Q: The target is a DUF1801 domain-containing protein from an Acidimicrobiia bacterium: MTNNELIAELFDEHDPHVAGLARQVRNLMRDILPGCEERVYRGWHGIGYVHPDLGYLGGIFPRSDVVKLGFEHGEKLHDLHGRLERPGTRVAYMNFYSASDIDQDLIESFLAQLGAI

The starting minibinder is: MKTPAQKMAELQDRFADEMHEIMLDLKDVIEELKARGDPLVAEATELYDEAEEEFYEVYKAMLKIVKKLKKQ

The predicted pose of the binder on its target:
């Protein structure tokens, strides 16, 4: 089974709205991080992005009614707009309940703070 | 006012989020053992792999229960 097939299977374990939203976020992340490897992490049910120099950055974690975008080293992020769940913890999350919640400029700001872009 | 389905879904989400940090913390311990040349690296790596599989099975079981509760 290919990596893309494994990712699709993982997303499709969730409600169709969540799976579709996860696919939208994935398309965006592939555009922002073209040099990163996508890996499936069954232990916490998502996909992660592995930077060739920085290692694991976090990733996309579909949940019951939300898609979470997790950032490794969340304690280092400056969260001016209060968009992070669990700021100051090892992994902080941006939560997307609908396509209108997906803020590309803010995602890029957090990734730039981590040095990934 | 939350239904059992909503409560179970929240537990499922919390379980996955907590396992995320725990598994990353475990990987950090394994990497420190590797850096020190500790012979327990192999055993700790086996623990990591087994824990990941067990957590996945629990998550899938929770998902099935949530789906059944939503149909009630």
């Amino acid at each position: 089974m290919t990596n893309n097939e494994l990712i699709a299977e993982l997303f499709d374990e969730h409600d169709p709205h969540v799976a579709g939203l996860a696919r939208q976020v994935r398309n965006l992340m592939r555009d922002i991080l073209p040099g990163c490897e996508e890996r499936v992490y069954r232990g916490w049910h998502g996909i992660g992005y592995v930077h060739p120099d920085l290692g694991y950055l976090g990733g996309i974690f579909p949940r019951s009614d939300v898609v979470k975008l997790g950032f490794e080293h969340g304690e280092k992020l400056h969260d001016l707009h209060g968009r992070l769940e669990r700021p100051g913890t090892r992994v902080a999350y941006m939560n997307f309940y609908s396509a209108s919640d997906i803020d590309q400029d803010l995602i890029e700001s957090f990734l730039a703070q981590l040095g990934a872009i | 006012m939350k239904t059992p389905a909503q409560k179970m879904a929240e537990l499922q989400d919390r379980f996955a989020d907590e396992m995320h940090e725990i598994m990353l913390d475990l990987k950090d311990v394994i990497e420190e053992l590797k850096a020190r040349g500790d012979p327990l690296v192999a055993e700790a790596t086996e623990l990591y792999d087994e824990a990941e599989e067990e957590f996945y099975e629990v998550y899938k079981a929770m998902l099935k229960i949530v789906k059944k509760l939503k149909k009630q």

A: All structures and binding effects here come from computational prediction, not from laboratory measurement.

Q: Binder Tyr56, in helix 2, hydrogen-bonds to target Glu13 and rests against Arg42 and His45. Suppose someone swaps in Tyr56Gly. Would that be an upgrade for binding?

A: Yes, a predicted upgrade. Gly56 only grazes target Arg42 and Gly43, so new contacts don't explain the gain; perhaps the bulky ring hinders the fit. This mutant becomes the template, the best design so far, on which further swaps are made.

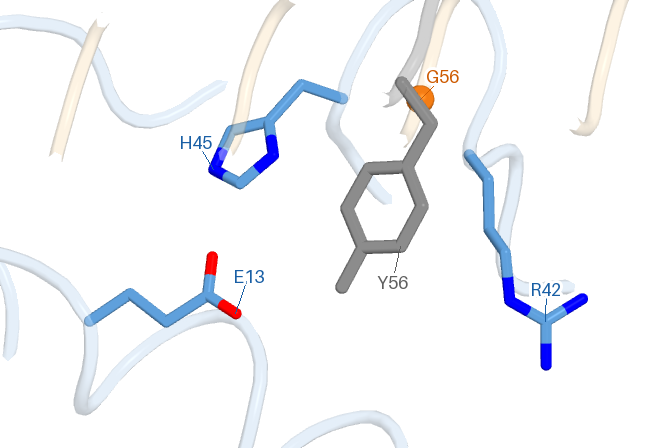
Tyr56Gly near target Glu13, Arg42 and His45, with the old side chain gray, the new orange and target residues blue. In every panel, a dashed line is a polar contact in that particular model; the text follows the consensus of the predictions, so the two can differ.

Q: Binder Lys60 just brushes target Glu13. Does binding rise after Lys60Gln?

A: No, predicted binding stays flat. Gln60 hydrogen-bonds to target Glu13, which may merely make up for the lost charge attraction. The template keeps Lys60.

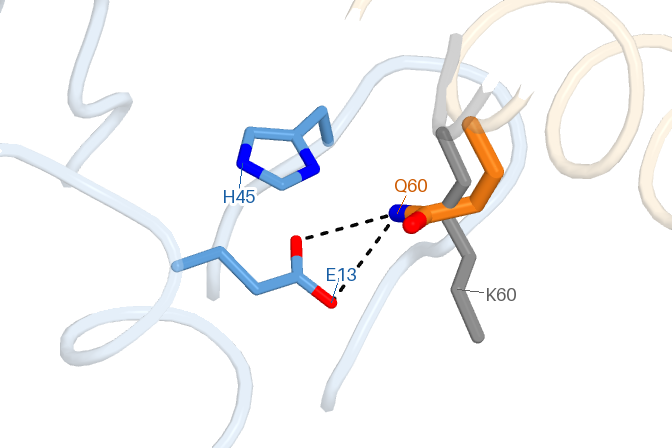
Lys60Gln with target Glu13 and His45.

Q: Binder Glu52, in helix 2, lies against the target loop at Arg42 and Gly43, hydrogen-bonding to Arg42's backbone. Which binds more tightly, the Glu52Tyr mutant or the template?

A: The template, by a wide predicted margin. Tyr52 bonds to the loop backbone and reaches target Trp44, but binder His20 loses its hydrogen bonds to target Trp44 and Tyr56. The added ring may disturb that neighboring site.

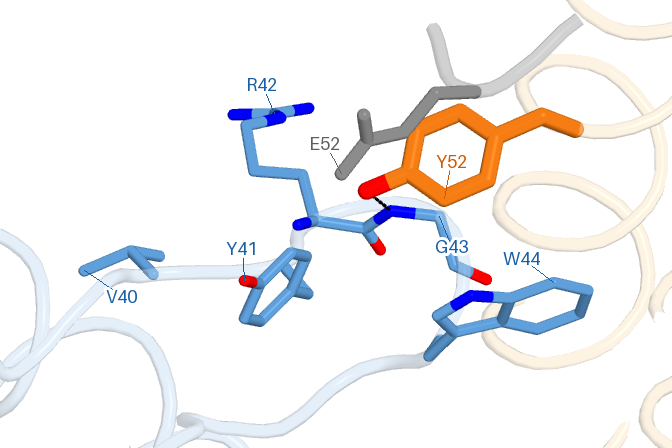
Glu52Tyr with target Arg42, Gly43 and Trp44.

Q: Binder Tyr59 leans on target His45, while Lys60 skims target Glu13. How does Tyr59Thr plus Lys60Ala stack up against the template?

A: Behind it, in the predictions. Thr59 still meets target His45, and Ala60 stays marginally in touch with target Glu13. Losing aromatic surface or positive charge could matter, but the two effects can't be separated.

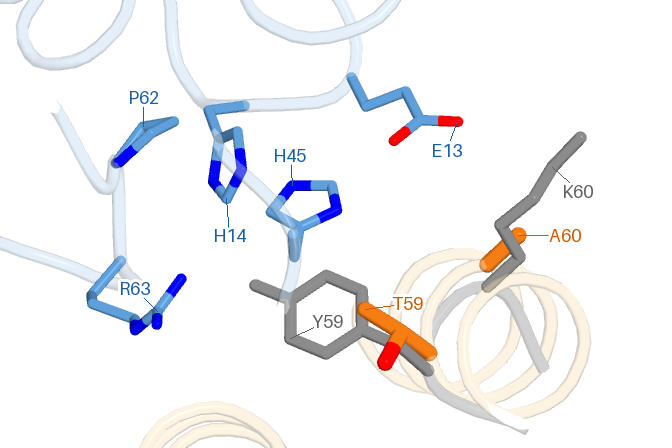
Tyr59Thr and Lys60Ala with target Glu13, His14 and His45.

Q: Binder His20, in helix 1, hydrogen-bonds to target Trp44, Tyr56 and Tyr93 and nestles against Phe61 and Val91. Is His20Tyr likely to reinforce the interaction?

A: No, it is predicted to undermine it severely. Tyr20 keeps the packing and the bond to target Tyr56, but loses the bonds to Trp44 and Tyr93. Histidine's compact ring, able to both donate and accept hydrogen bonds, probably matches this pocket better.

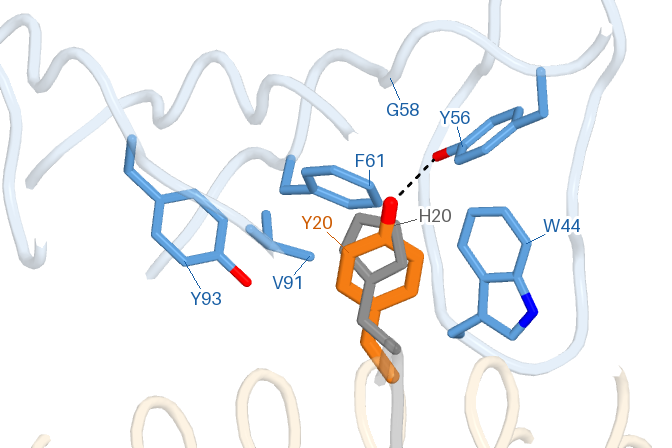
His20Tyr among target Trp44, Tyr56, Phe61, Val91 and Tyr93.

Q: Binder Leu24 sits against target Tyr56 and Arg90, and binder Glu52 holds the Arg42 loop. Would Leu24Phe with Glu52Asp be an upgrade?

A: No, a steep predicted downgrade. Phe24 adds contact with target Trp44 and Glu72, and Asp52 bonds to target Gly43 instead of Arg42. Binder His20 loses its bonds to target Trp44 and Tyr56. Crowding by phenylalanine is plausible, though the shorter acid could also contribute.

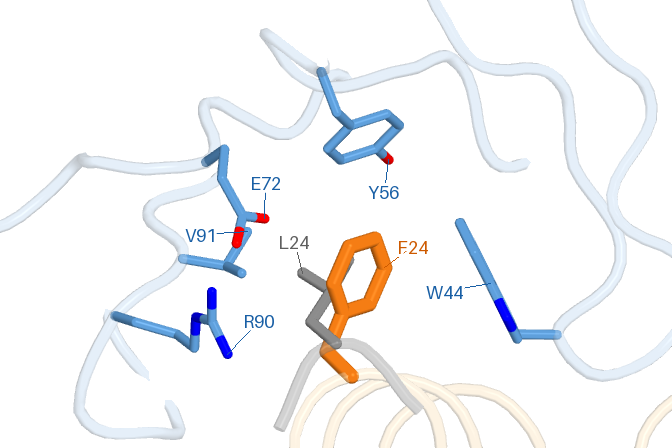
Leu24Phe with target Trp44, Tyr56, Glu72 and Arg90.

Q: Binder Leu63, late in helix 2, touches target Glu13. Does binding rise after Leu63Phe?

A: No, it stays about level in the model. Phe63 also reaches target His14, while binder Lys70 loses its salt bridge to target Asp15. These changes may cancel, and Leu63 stays.

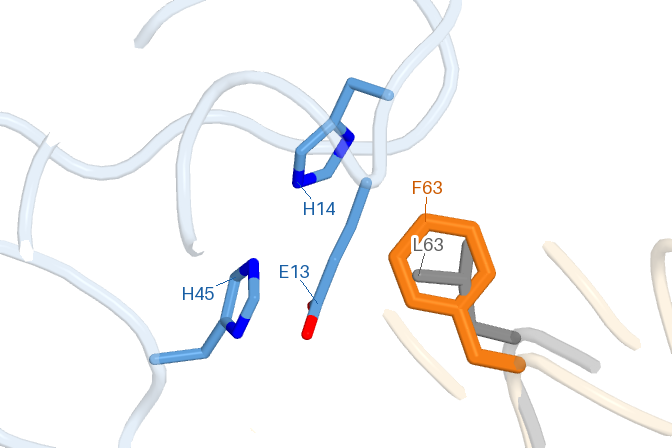
Leu63Phe with target Glu13, His14 and His45.

Q: Binder Asp28, in helix 1, forms a salt bridge with target Arg90. Compare Asp28Asn with the template: which binds more tightly?

A: The template is predicted to, by far. Asn28 hardly reaches target Glu72 and Arg90. Binder Leu24 also stops packing against that arginine, and His20 loses its bond to target Trp44. Since asparagine is nearly the same size, the negative charge is probably what holds this region together.

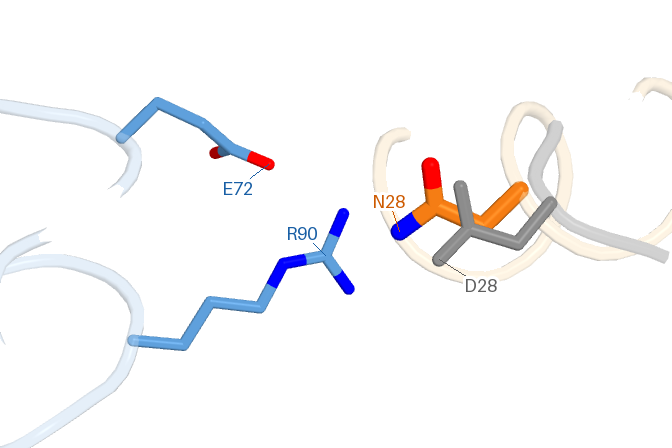
Asp28Asn with target Glu72 and Arg90.

Q: Binder His20 occupies the target's aromatic pocket, with Leu24 a turn away against target Tyr56 and Arg90. How does His20Leu plus Leu24Met stack up?

A: Far behind the template in predicted binding. Leu20 touches target Trp44, Phe61 and Tyr93, and Met24 spreads onto target Trp44 and Val91, but histidine's hydrogen bonds are gone. Greasy contact seems a poor substitute, although neither swap is isolated.

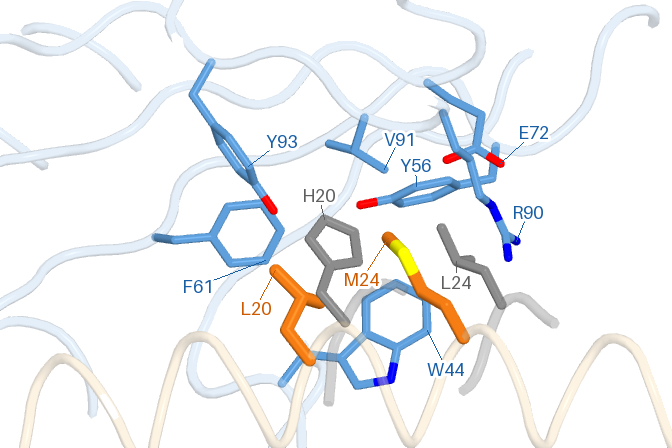
His20Leu and Leu24Met with target Trp44, Tyr56, Phe61, Arg90 and Tyr93.

Q: Binder Val41 has no lasting target contact, whereas His20 bonds within that pocket. Is His20Gln with Val41Gln likely to reinforce the interaction?

A: No, it is expected to weaken it greatly. Gln20 lies against target Trp44 and Phe61 but hydrogen-bonds only to Tyr93, and Gln41 stays off the interface. Polarity alone seems insufficient at position 20, though Val41Gln might also affect the binder's fold.

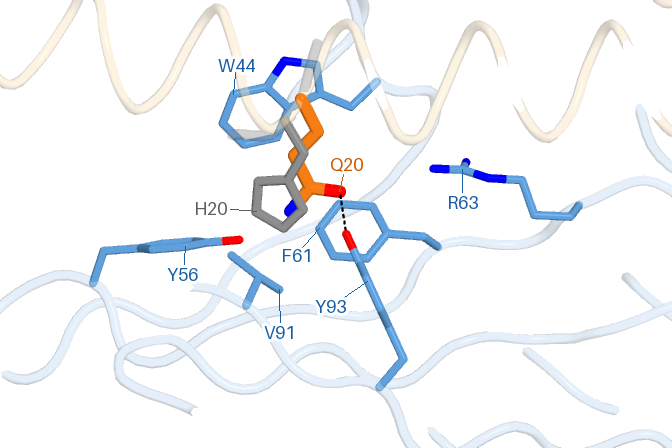
His20Gln with target Trp44, Tyr56, Phe61 and Tyr93.

Q: Binder Ala16, in helix 1, lightly touches target Trp44 and Arg63. Suppose someone swaps in Ala16Glu. Is that an upgrade?

A: No, a large computed downgrade. Glu16 presses on target Arg63 without forming a salt bridge, and binder Asp13 leaves target Ser64 to pair with Arg63 and Lys68. The contacts give no clear cause; a long, charged side chain may fit poorly here.

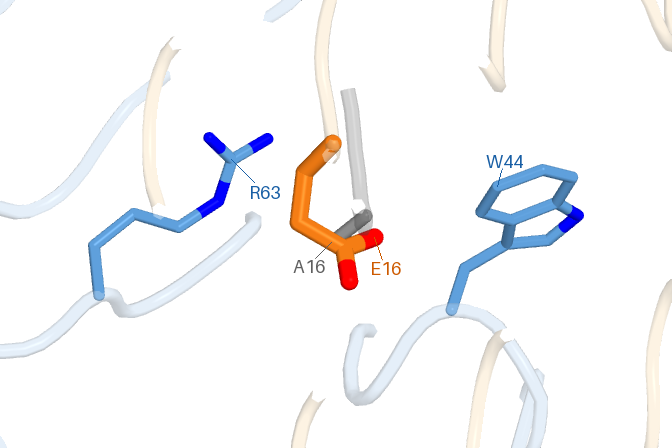
Ala16Glu with target Trp44 and Arg63.

Q: Binder Met19 grazes target Gly43 and Trp44, and Glu52 bonds to target Arg42's backbone. Does binding rise after Met19Ala plus Glu52Tyr?

A: No, predicted binding falls sharply. Ala19 scarcely meets target Trp44, Tyr52 again lies against it, and binder Asp13 lets go of target Ser64. Glu52Tyr fares similarly alone, so trimming Met19 appears to offer no rescue.

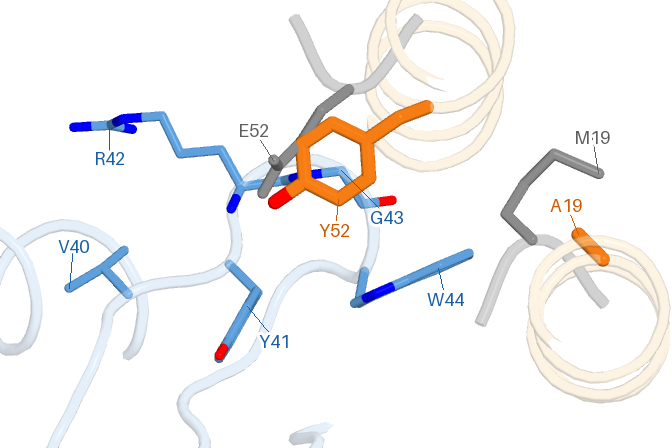
Glu52Tyr and Met19Ala with target Arg42, Gly43 and Trp44.

Q: Binder Glu21, in helix 1, forms a salt bridge with target Arg86 and hydrogen-bonds to Val91's backbone. Which binds more tightly, Glu21Met or the template?

A: The template does, by prediction. Met21 contacts target Arg86, Val91 and Tyr93 but makes neither polar link, and binder His20 loses its bond to target Trp44. Binder Glu18 takes over the salt bridge, apparently without making up the loss.

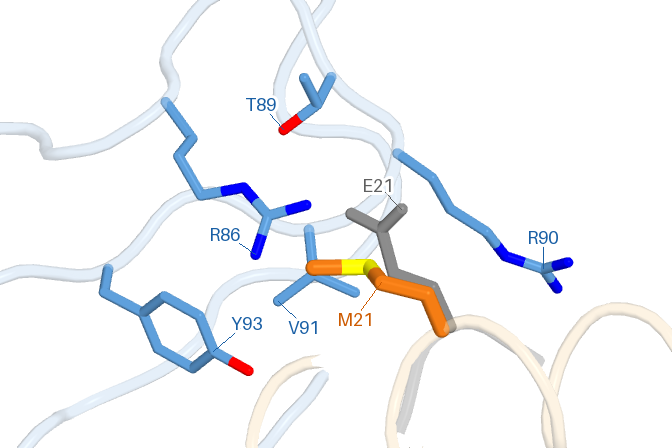
Glu21Met with target Arg86, Arg90, Val91 and Tyr93.

Q: Binder Met19 makes only glancing contact with target Gly43 and Trp44. How does Met19Thr stack up against the template?

A: Roughly level in the predictions. Thr19 skims the same residues, suggesting that this position contributes little. The template is unchanged.

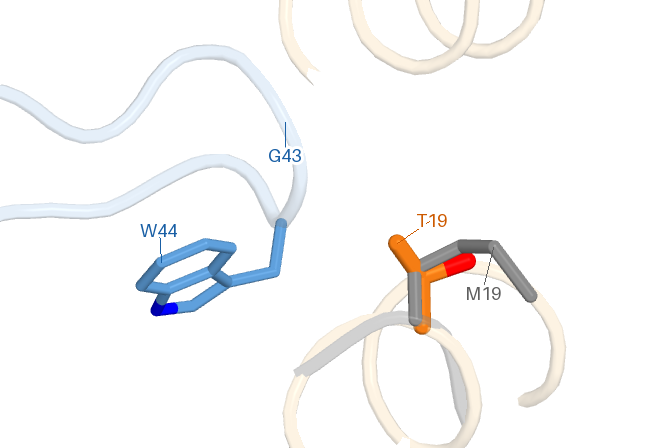
Met19Thr with target Gly43 and Trp44.

Q: Binder Glu52 lies along target Arg42 and Gly43, and Tyr59 against target His45. Is Glu52Tyr with Tyr59Met likely to reinforce the interaction?

A: No, the modelled interaction is weaker. Met59 keeps contact with target His45, while Tyr52 again presses on target Gly43 and Trp44. Every mutant so far with Tyr52 falls behind, making it the likelier cause.

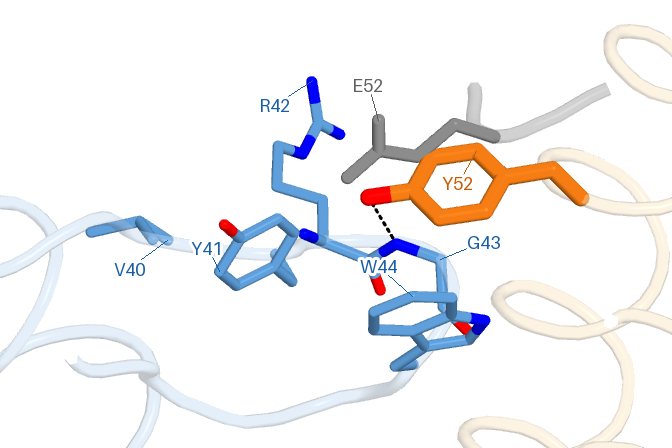
Glu52Tyr beside the target stretch from Val40 to Trp44.

Q: Binder Asp17 forms salt bridges with target Arg63 and Lys68 and touches Tyr93. Binder Tyr48, in helix 2, just reaches target Trp44. Would Asp17Asn with Tyr48Trp be an upgrade?

A: Yes, a predicted upgrade, and both swaps join the template. Asn17 hydrogen-bonds to target Arg63 and Tyr93 and meets Pro87, while Trp48 settles against target Tyr41 and Trp44. Binder Asp13 leaves target Ser64 and takes over the salt bridges, but similar shifts occur in losing mutants. The broader ring, the new hydrogen bonds or both may explain the gain.

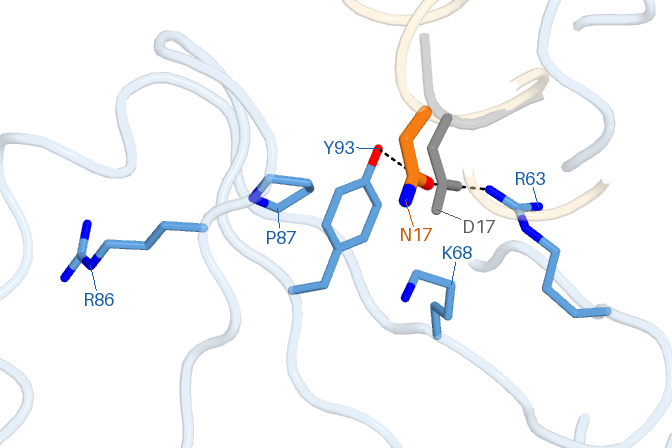
Asp17Asn with target Arg63, Lys68, Pro87 and Tyr93.

Q: Which design is best overall?

A: The one carrying Tyr56Gly, Asp17Asn and Tyr48Trp, predicted to bind far better than the starting design: MKTPAQKMAELQDRFANEMHEIMLDLKDVIEELKARGDPLVAEATELWDEAEEEFGEVYKAMLKIVKKLKKQ

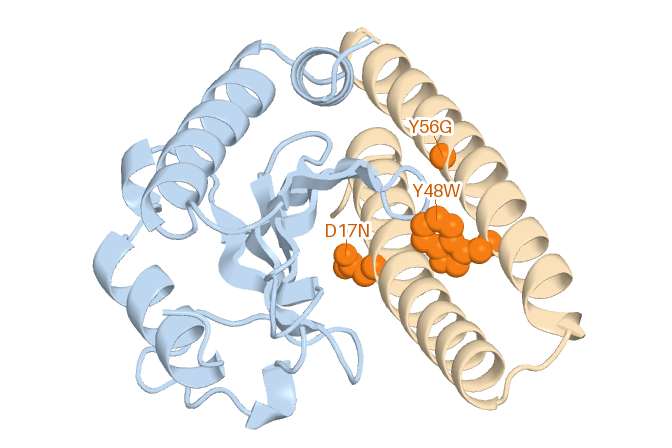
The final complex, with the target pale blue, the binder pale orange and side chains that differ from the start as orange spheres.

Q: What does this target want from a binder?

A: On helix 1, the predictions favor histidine at 20, hydrogen-bonded to target Trp44, Tyr56 and Tyr93. They favor an acid at 28 for target Arg90, glutamate at 21 for the target backbone around Val91, and a small residue at 16. Leucine at 24 is the safer choice, though its replacements appear only alongside other swaps.

On helix 2, they favor glycine over tyrosine at 56, and glutamate at 52 against the target's Arg42 loop. Tryptophan at 48 is favored jointly with asparagine at 17 on helix 1. Binder positions 19, 60 and 63 each tolerate a swap without benefit.

They argue against tyrosine at 52, glutamate at 16, removing the charge at 21 or 28, and trimming 59 and 60 together. Above all, they disfavor replacing or unsettling binder His20: every mutant that loses its hydrogen bond to target Trp44 is predicted to bind worse, whatever contacts it gains.